Antibody Fv design against a YdhG-like protein

The target is a YdhG-like domain-containing protein from Intrasporangiaceae, possibly one domain of a longer chain. Its sequence is: MAMPKFESVAEYDAHCSVEGRAALGVIRSLTAQLVKDPEERLSYGIPTLFVGGKRIVHMAAWAEHLALYPVPPSPPDDPGLASNLEPYVKGKGTLYFPYAAGLPTAVLERVLRAHLIRAGQWPA

The site is a mostly helical surface, with small and polar residues in the middle and charged ones around the rim. The starting binder is an antibody Fv: VH: QVQLQHSGGGLEQPGGSLRISCAASGFTVSSHAMSWVRQAPGKGLQWVSTIIRLSDFAHYADSVRGRFTVSRDTSKNMVYLQMNSLRVEDTALYYCVKQILFPFFWGQGTLVTVSS VL: DIQMTQSPATLSVSPGETVTLSCRASQSIYNLLAWYRHKAGQAPMILVSGASIRASGAPARFSGSGYGTEFTLTITSLQSEDFAVYYCLQFGRLPWTFGQGTKVEVK

Here is the predicted structure of the unmutated complex.
Amino acid sequence: MAMPKFESVAEYDAHCSVEGRAALGVIRSLTAQLVKDPEERLSYGIPTLFVGGKRIVHMAAWAEHLALYPVPPSPPDDPGLASNLEPYVKGKGTLYFPYAAGLPTAVLERVLRAHLIRAGQWPA
Amino acid sequence: QVQLQHSGGGLEQPGGSLRISCAASGFTVSSHAMSWVRQAPGKGLQWVSTIIRLSDFAHYADSVRGRFTVSRDTSKNMVYLQMNSLRVEDTALYYCVKQILFPFFWGQGTLVTVSS
Amino acid sequence: DIQMTQSPATLSVSPGETVTLSCRASQSIYNLLAWYRHKAGQAPMILVSGASIRASGAPARFSGSGYGTEFTLTITSLQSEDFAVYYCLQFGRLPWTFGQGTKVEVK
């Protein structure tokens, strides 16, 4: 799907469907529970989360699914994450979450934590 | 049907301790972030603490950090708030709150009174 | 800490009217704002979360909007149970903070 270029996350958010805004809100809410003072700005045309100046994850609300980029490495204390992520992997670096299936918040929380660990931002 | 049943409130003296509890039904307390929110007499609502789903990691308001501890017991499906070194300003109606996605679901509250 | 400012502090209206309540955050909280109705003697009831997403079980007469720092709750055709205190809650940054409330009372 072709996306217009947006100048801000606010503009991107306003052009999302209700399902897309809810999905972005889930990621934002989960992140806020895990760390203090996350930042969000556009990078590569899509909302991107930063903590402590470090890139954590890119997120895109597509017409029928939420995508997260990239797939995180499994942390040492969550070695089963890679196996549990297999149903959601598309291509080489995309996690794909259809809105119709309901967002798997437990899995999403594990993904966010894994990215925070990779970025040296866990615990905050 | 989600329900949150409070217990353990009451009267305590400054410097004392009290544990308040929240029994959950209709969901598992370990599957969600759980929070405590309070309202002092004649005041607005104030967030107190949150225990996150993934770990025993918890966040506290500055006014209670070091004195209060939030915890859960998965076998009994309970959330607890242990309140130590109580102060008069801790007098409030305390609510436990379930977070699902965005919406918070609230219990009916329990009163904690701290006075000499 | 993020300060949440609600306006007006009190609103005197008649049943059946449409009202708009405002909530302002001192820093951006994205869309991570919730609205609650609090009637005396009852637990607060969630109405809207994610700024614009009506909660399951909340009446259709409630709608929210906003992003960043400015947010509104609109109540169409006020019912008797809507005379209560309304709070906004930001959950975009720790610590989570509430607005001081807007009391909606019968004229």

Binder residues carry HC (heavy chain) or LC (light chain), and unprefixed residues are the target's. Numbering is sequential along each chain and follows no antibody scheme. All structures and outcomes here are computed predictions, not laboratory measurements. Each mutant is compared with the parent sequence, the best design up to that point.

HC I52E changes a CDR-H2 isoleucine that grazes Q33 and L34. The mutant's predicted affinity for the target decreases sharply. It has no reliable pose to inspect, but the cost may come from partly burying a charge beside the nonpolar L34. The edit is dropped.

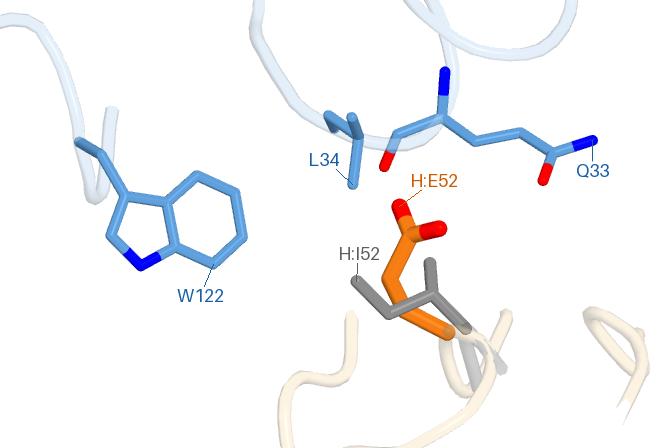
HC I52E laid onto the parent's pose, with the old side chain gray, the new one orange, and target Q33, L34 and W122 blue. Each close-up shows one of several predicted models, with close polar atoms joined by dashes; the text follows the consensus of the predictions, so the two can differ.

HC R53Y replaces a CDR-H2 arginine that lies against A106 and E109, hydrogen-bonding to the backbone of the first and forming a salt bridge with the second. The modelled interaction keeps about the strength of the parent sequence. Tyrosine retains the packing without those polar bonds, which suggests that covering this patch can be enough. Elsewhere, LC N31 gains a bond to the R21 backbone and HC Q99 loses its bonds to S29 and Q33. Arginine stays.

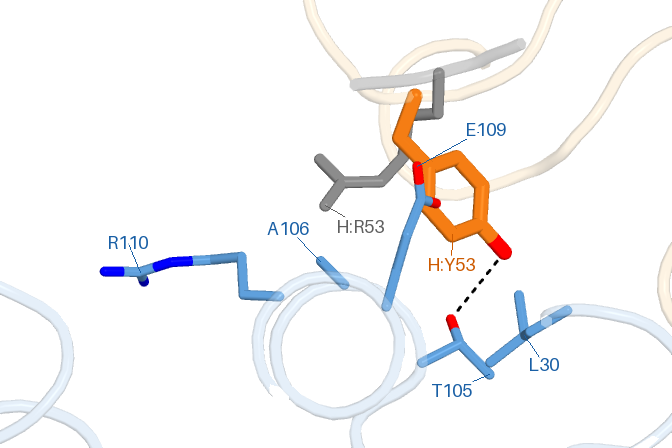
HC R53Y with target T105, A106, E109 and R110.

LC N31E alters a CDR-L1 asparagine that hydrogen-bonds to R28. The predicted binding outcome, against the parent sequence, is a loss. Glutamate forms a salt bridge with R28 and bonds to the G25 backbone, but it also sits near D13. Repulsion between the two acids may outweigh the new bonds, and the edit is discarded.

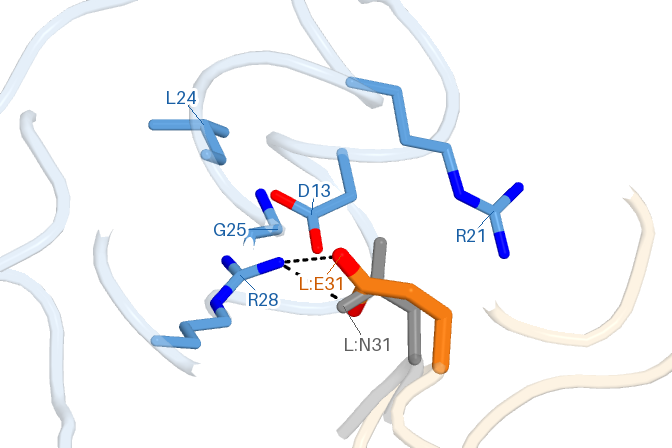
LC N31E with target D13, G25 and R28.

LC N31Q puts a longer amide in place of the same asparagine beside R28. Predicted affinity increases, and this mutant becomes the parent sequence. Glutamine keeps the R28 bond and reaches the R21 backbone, while LC Y67 gains a bond to D13 and LC R93 one to the P38 backbone. The likely advantage is glutamate's reach without its charge. HC Q99 loses its bonds to S29 and Q33 here too, so they appear dispensable.

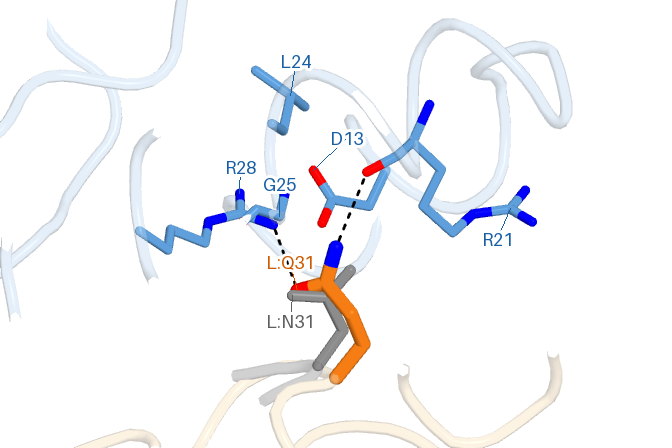
LC N31Q with target D13, R21 and R28.

LC Q31V/R93H replaces that glutamine, bonded to R21 and R28, and the CDR-L3 arginine that pairs with D37 and bonds to the P38 backbone. The modelled interaction loses a great deal of strength. Valine makes no lasting contact, and histidine only brushes P38. Removing polar anchors at both positions probably explains the drop, though their shares cannot be separated. Neither edit is kept.

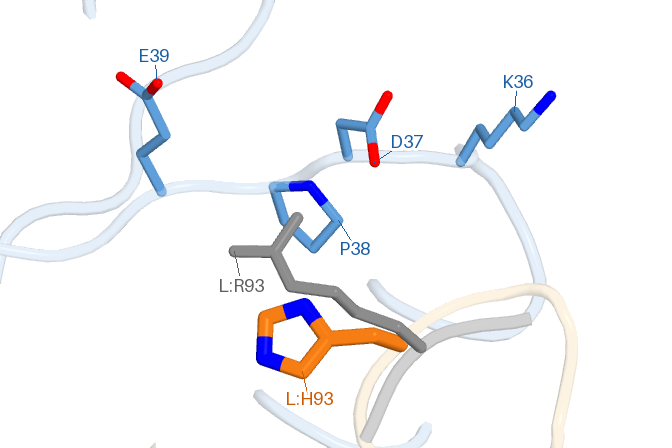
LC R93H with target K36, D37 and P38.

HC S55T/I100Y changes residues in CDR-H2 and CDR-H3, neither in steady contact with the target. The computed binding outcome is a gain, and both edits enter the parent sequence. HC T55 lightly touches R113 and W122, HC Y100 bonds to Q33 through its own backbone, and HC L54 now rests on R110. The new side chains touch little, so the pair may work by adjusting how the loops sit.

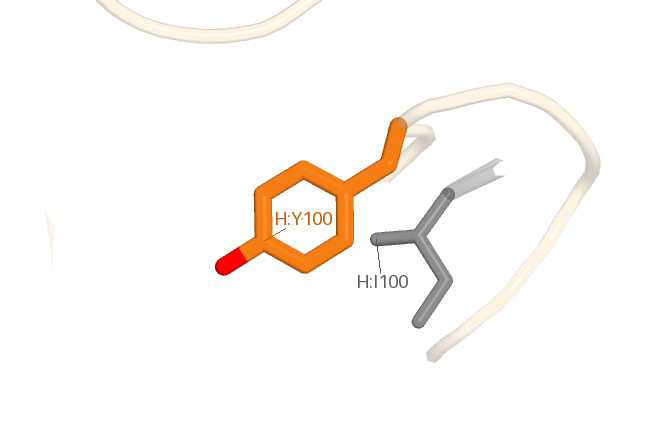
HC I100Y, with no target residue close enough to be drawn.

HC H59D/LC W96Y replaces a CDR-H2 histidine bonded to the Q33 backbone and a CDR-L3 tryptophan packed against Q33. Predicted affinity decreases, and the pair is dropped. The aspartate gains a salt bridge with K36, but the tyrosine only skims A32 and Q33, and nearby HC contacts rearrange. The new charge pair apparently fails to repay the loss of the original hold on Q33.

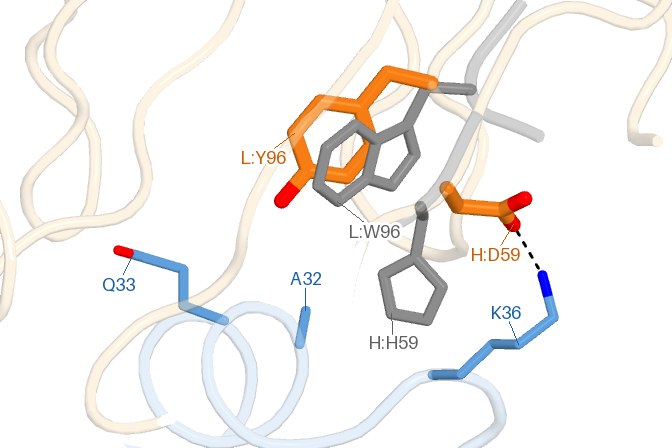
HC H59D/LC W96Y, with the old binder laid onto the new pose, beside target A32, Q33 and K36.

HC R53H/H59Y changes the arginine, which now bonds to T105 as well as meeting A106 and E109, and the histidine bonded to Q33. The modelled interaction is far weaker than that of the parent sequence. No dependable pose emerges, so contacts cannot explain the result, although disturbing two CDR-H2 anchors together is a plausible cause. Both edits are discarded.

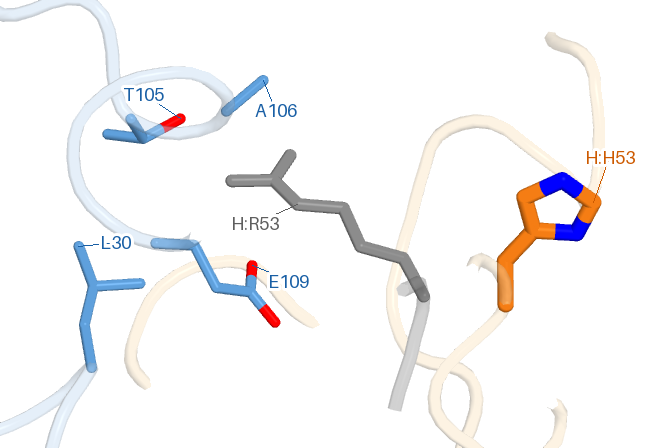
HC R53H laid onto the parent's pose, with target T105, A106 and E109.

LC L32I swaps a CDR-L1 leucine lying against G25 and R28 for its isomer. The predicted binding outcome is a loss, so leucine stays. Isoleucine touches the same residues, leaving no clear explanation in the contacts. Branching nearer the backbone may fit less well against the helix at G25.

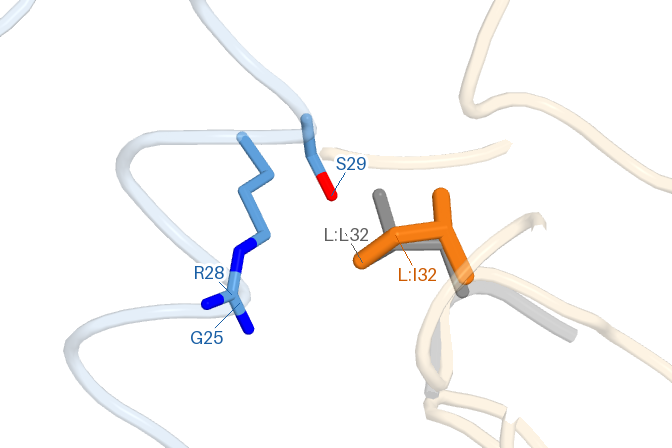
LC L32I with target G25, R28 and S29.

HC I52Q/LC G92T changes the isoleucine, now resting on W122, and a CDR-L3 glycine that just reaches A32. Predicted affinity decreases steeply, and neither edit is kept. Glutamine still meets W122 and adds a bond to the Q33 backbone, while threonine adds no contact. However, HC R53 loses a bond to T105, HC F57 leaves W122, and LC Y30 leaves E40. Either edit might be shifting the Fv on the site.

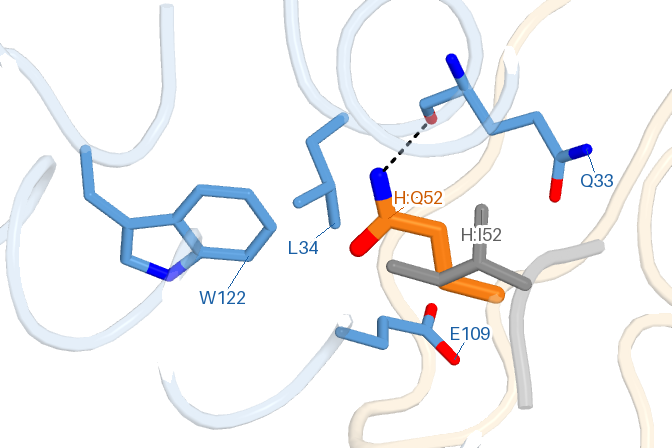
HC I52Q with target Q33, L34 and W122.

LC L94H replaces a CDR-L3 leucine that leans on K36. The modelled interaction loses strength, and the edit is dropped. Histidine keeps that contact and bonds to the A32 backbone, while HC R53 loses a bond to T105. The new bond may not cover the cost of taking a polar ring out of water.

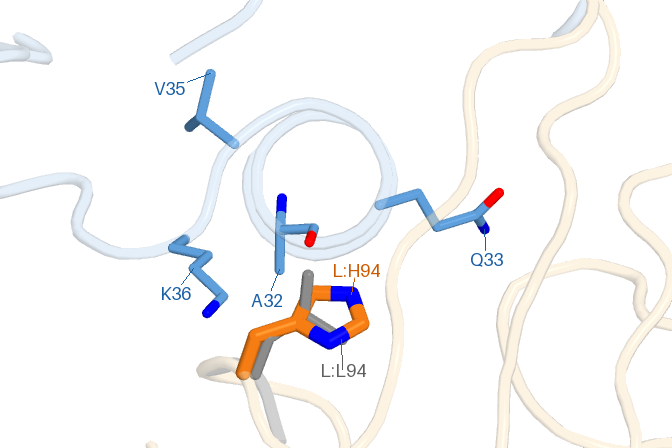
LC L94H with target A32, V35 and K36.

HC Q99H/LC Y30F alters a CDR-H3 glutamine that now only grazes Q33 and a CDR-L1 tyrosine packed against V9, R28 and E40. The computed binding outcome is a gain, and both edits join the parent sequence. Histidine still just grazes Q33, and phenylalanine keeps V9 and R28 but gives up E40. The tyrosine hydroxyl seems unnecessary, but the contacts show neither why the pair helps nor which edit matters.

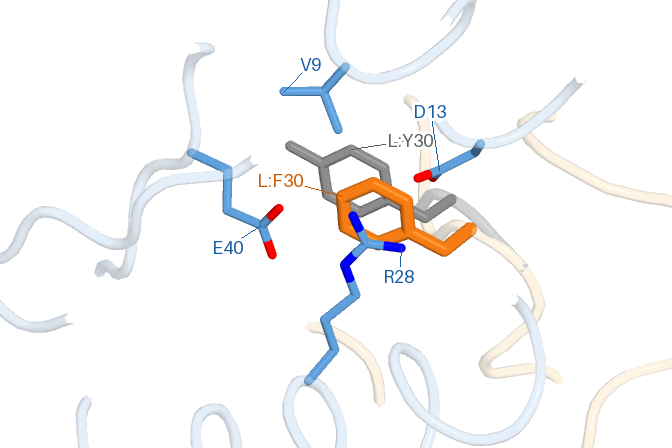
LC Y30F with target V9, R28 and E40.

HC R53L replaces the arginine that covers A106 and pairs with E109. Predicted affinity decreases, so arginine stays. Leucine finds no steady contact, and HC I52 moves from W122 to Q33. Since tyrosine held level in an earlier parent without a salt bridge, lost reach and packing are a likelier cause than lost charge alone.

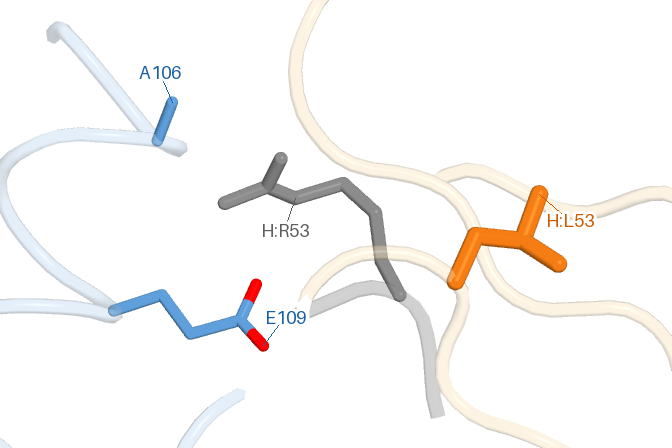
HC R53L with target A106 and E109.

HC L101M/LC L94N changes a CDR-H3 leucine nestled against V26, L30 and T105, with its backbone bonded to S29, and the CDR-L3 leucine now skimming A32, V35 and K36. The modelled interaction weakens, and the pair is discarded. Both new residues keep the old contacts, so the cause is unclear. Methionine's flexibility or asparagine's polarity could be responsible.

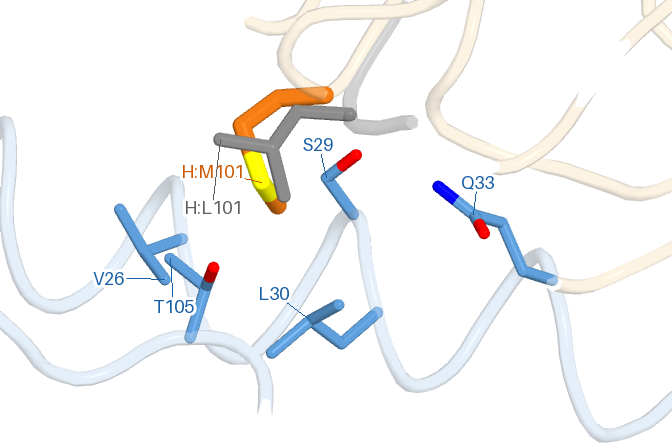
HC L101M with target V26, S29, L30 and T105.

HC T55N replaces the threonine lightly touching R113 and W122. The predicted binding outcome is a loss, and threonine stays. Asparagine brushes D77 and R113, and HC L54 comes away from R110. That packing first appeared with HC S55T/I100Y, so threonine may help to position its neighbor.

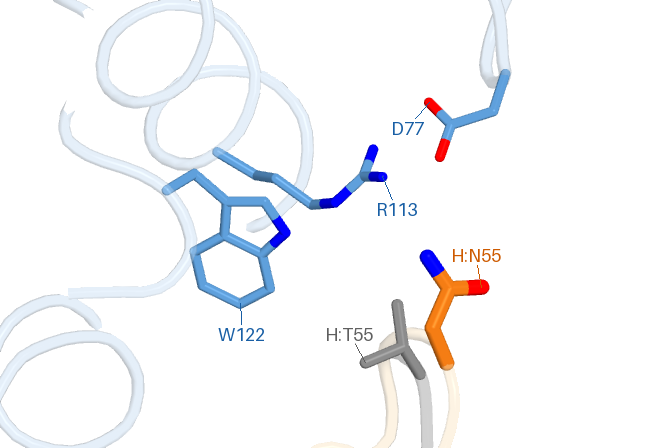
HC T55N with target D77, R113 and W122.

The best design overall carries HC S55T/Q99H/I100Y and LC Y30F/N31Q. It has a confidently modelled interface and is predicted to bind far better than the start: VH: QVQLQHSGGGLEQPGGSLRISCAASGFTVSSHAMSWVRQAPGKGLQWVSTIIRLTDFAHYADSVRGRFTVSRDTSKNMVYLQMNSLRVEDTALYYCVKHYLFPFFWGQGTLVTVSS VL: DIQMTQSPATLSVSPGETVTLSCRASQSIFQLLAWYRHKAGQAPMILVSGASIRASGAPARFSGSGYGTEFTLTITSLQSEDFAVYYCLQFGRLPWTFGQGTKVEVK

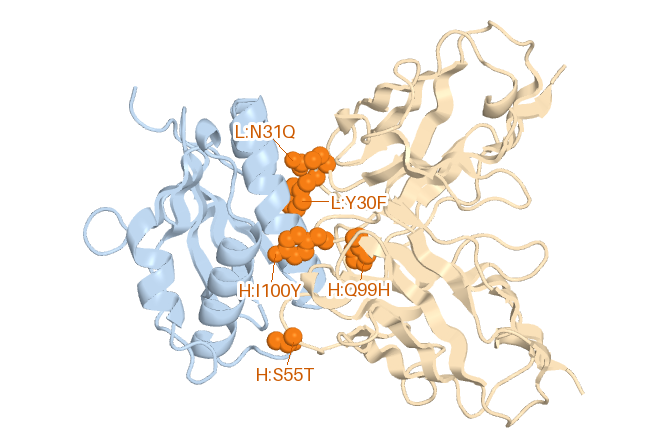
The final complex, with the target pale blue, the binder pale orange, and the side chains that differ from the start as orange spheres.

For this target, the predictions favor leucines against the central helix: LC L32 over G25, R28 and S29, and HC L101 against V26, L30 and neighboring T105. Hydrogen bonds involving backbone atoms tie HC H59 and HC Y100 to Q33, and HC L101 to S29. On the LC side, they favor an aromatic ring at LC 30 against V9 and R28, a long neutral amide at LC 31 reaching R21, tyrosine at LC 67 bonding to D13 and R28, and arginine at LC 93 opposite D37. On the HC side, they favor a residue at HC 53 large enough to cover A106 and E109, threonine at HC 55, and nonpolar side chains at HC 52, 54 and 57 against the patch around R110 and W122.

The predictions disfavor an acid near D13, polar replacements at HC 52 or LC 94, isoleucine at LC 32, and shorter residues at HC 53. An added hydrogen bond or salt bridge is a poor guide by itself, since several mutants gain one and are still predicted to bind more weakly.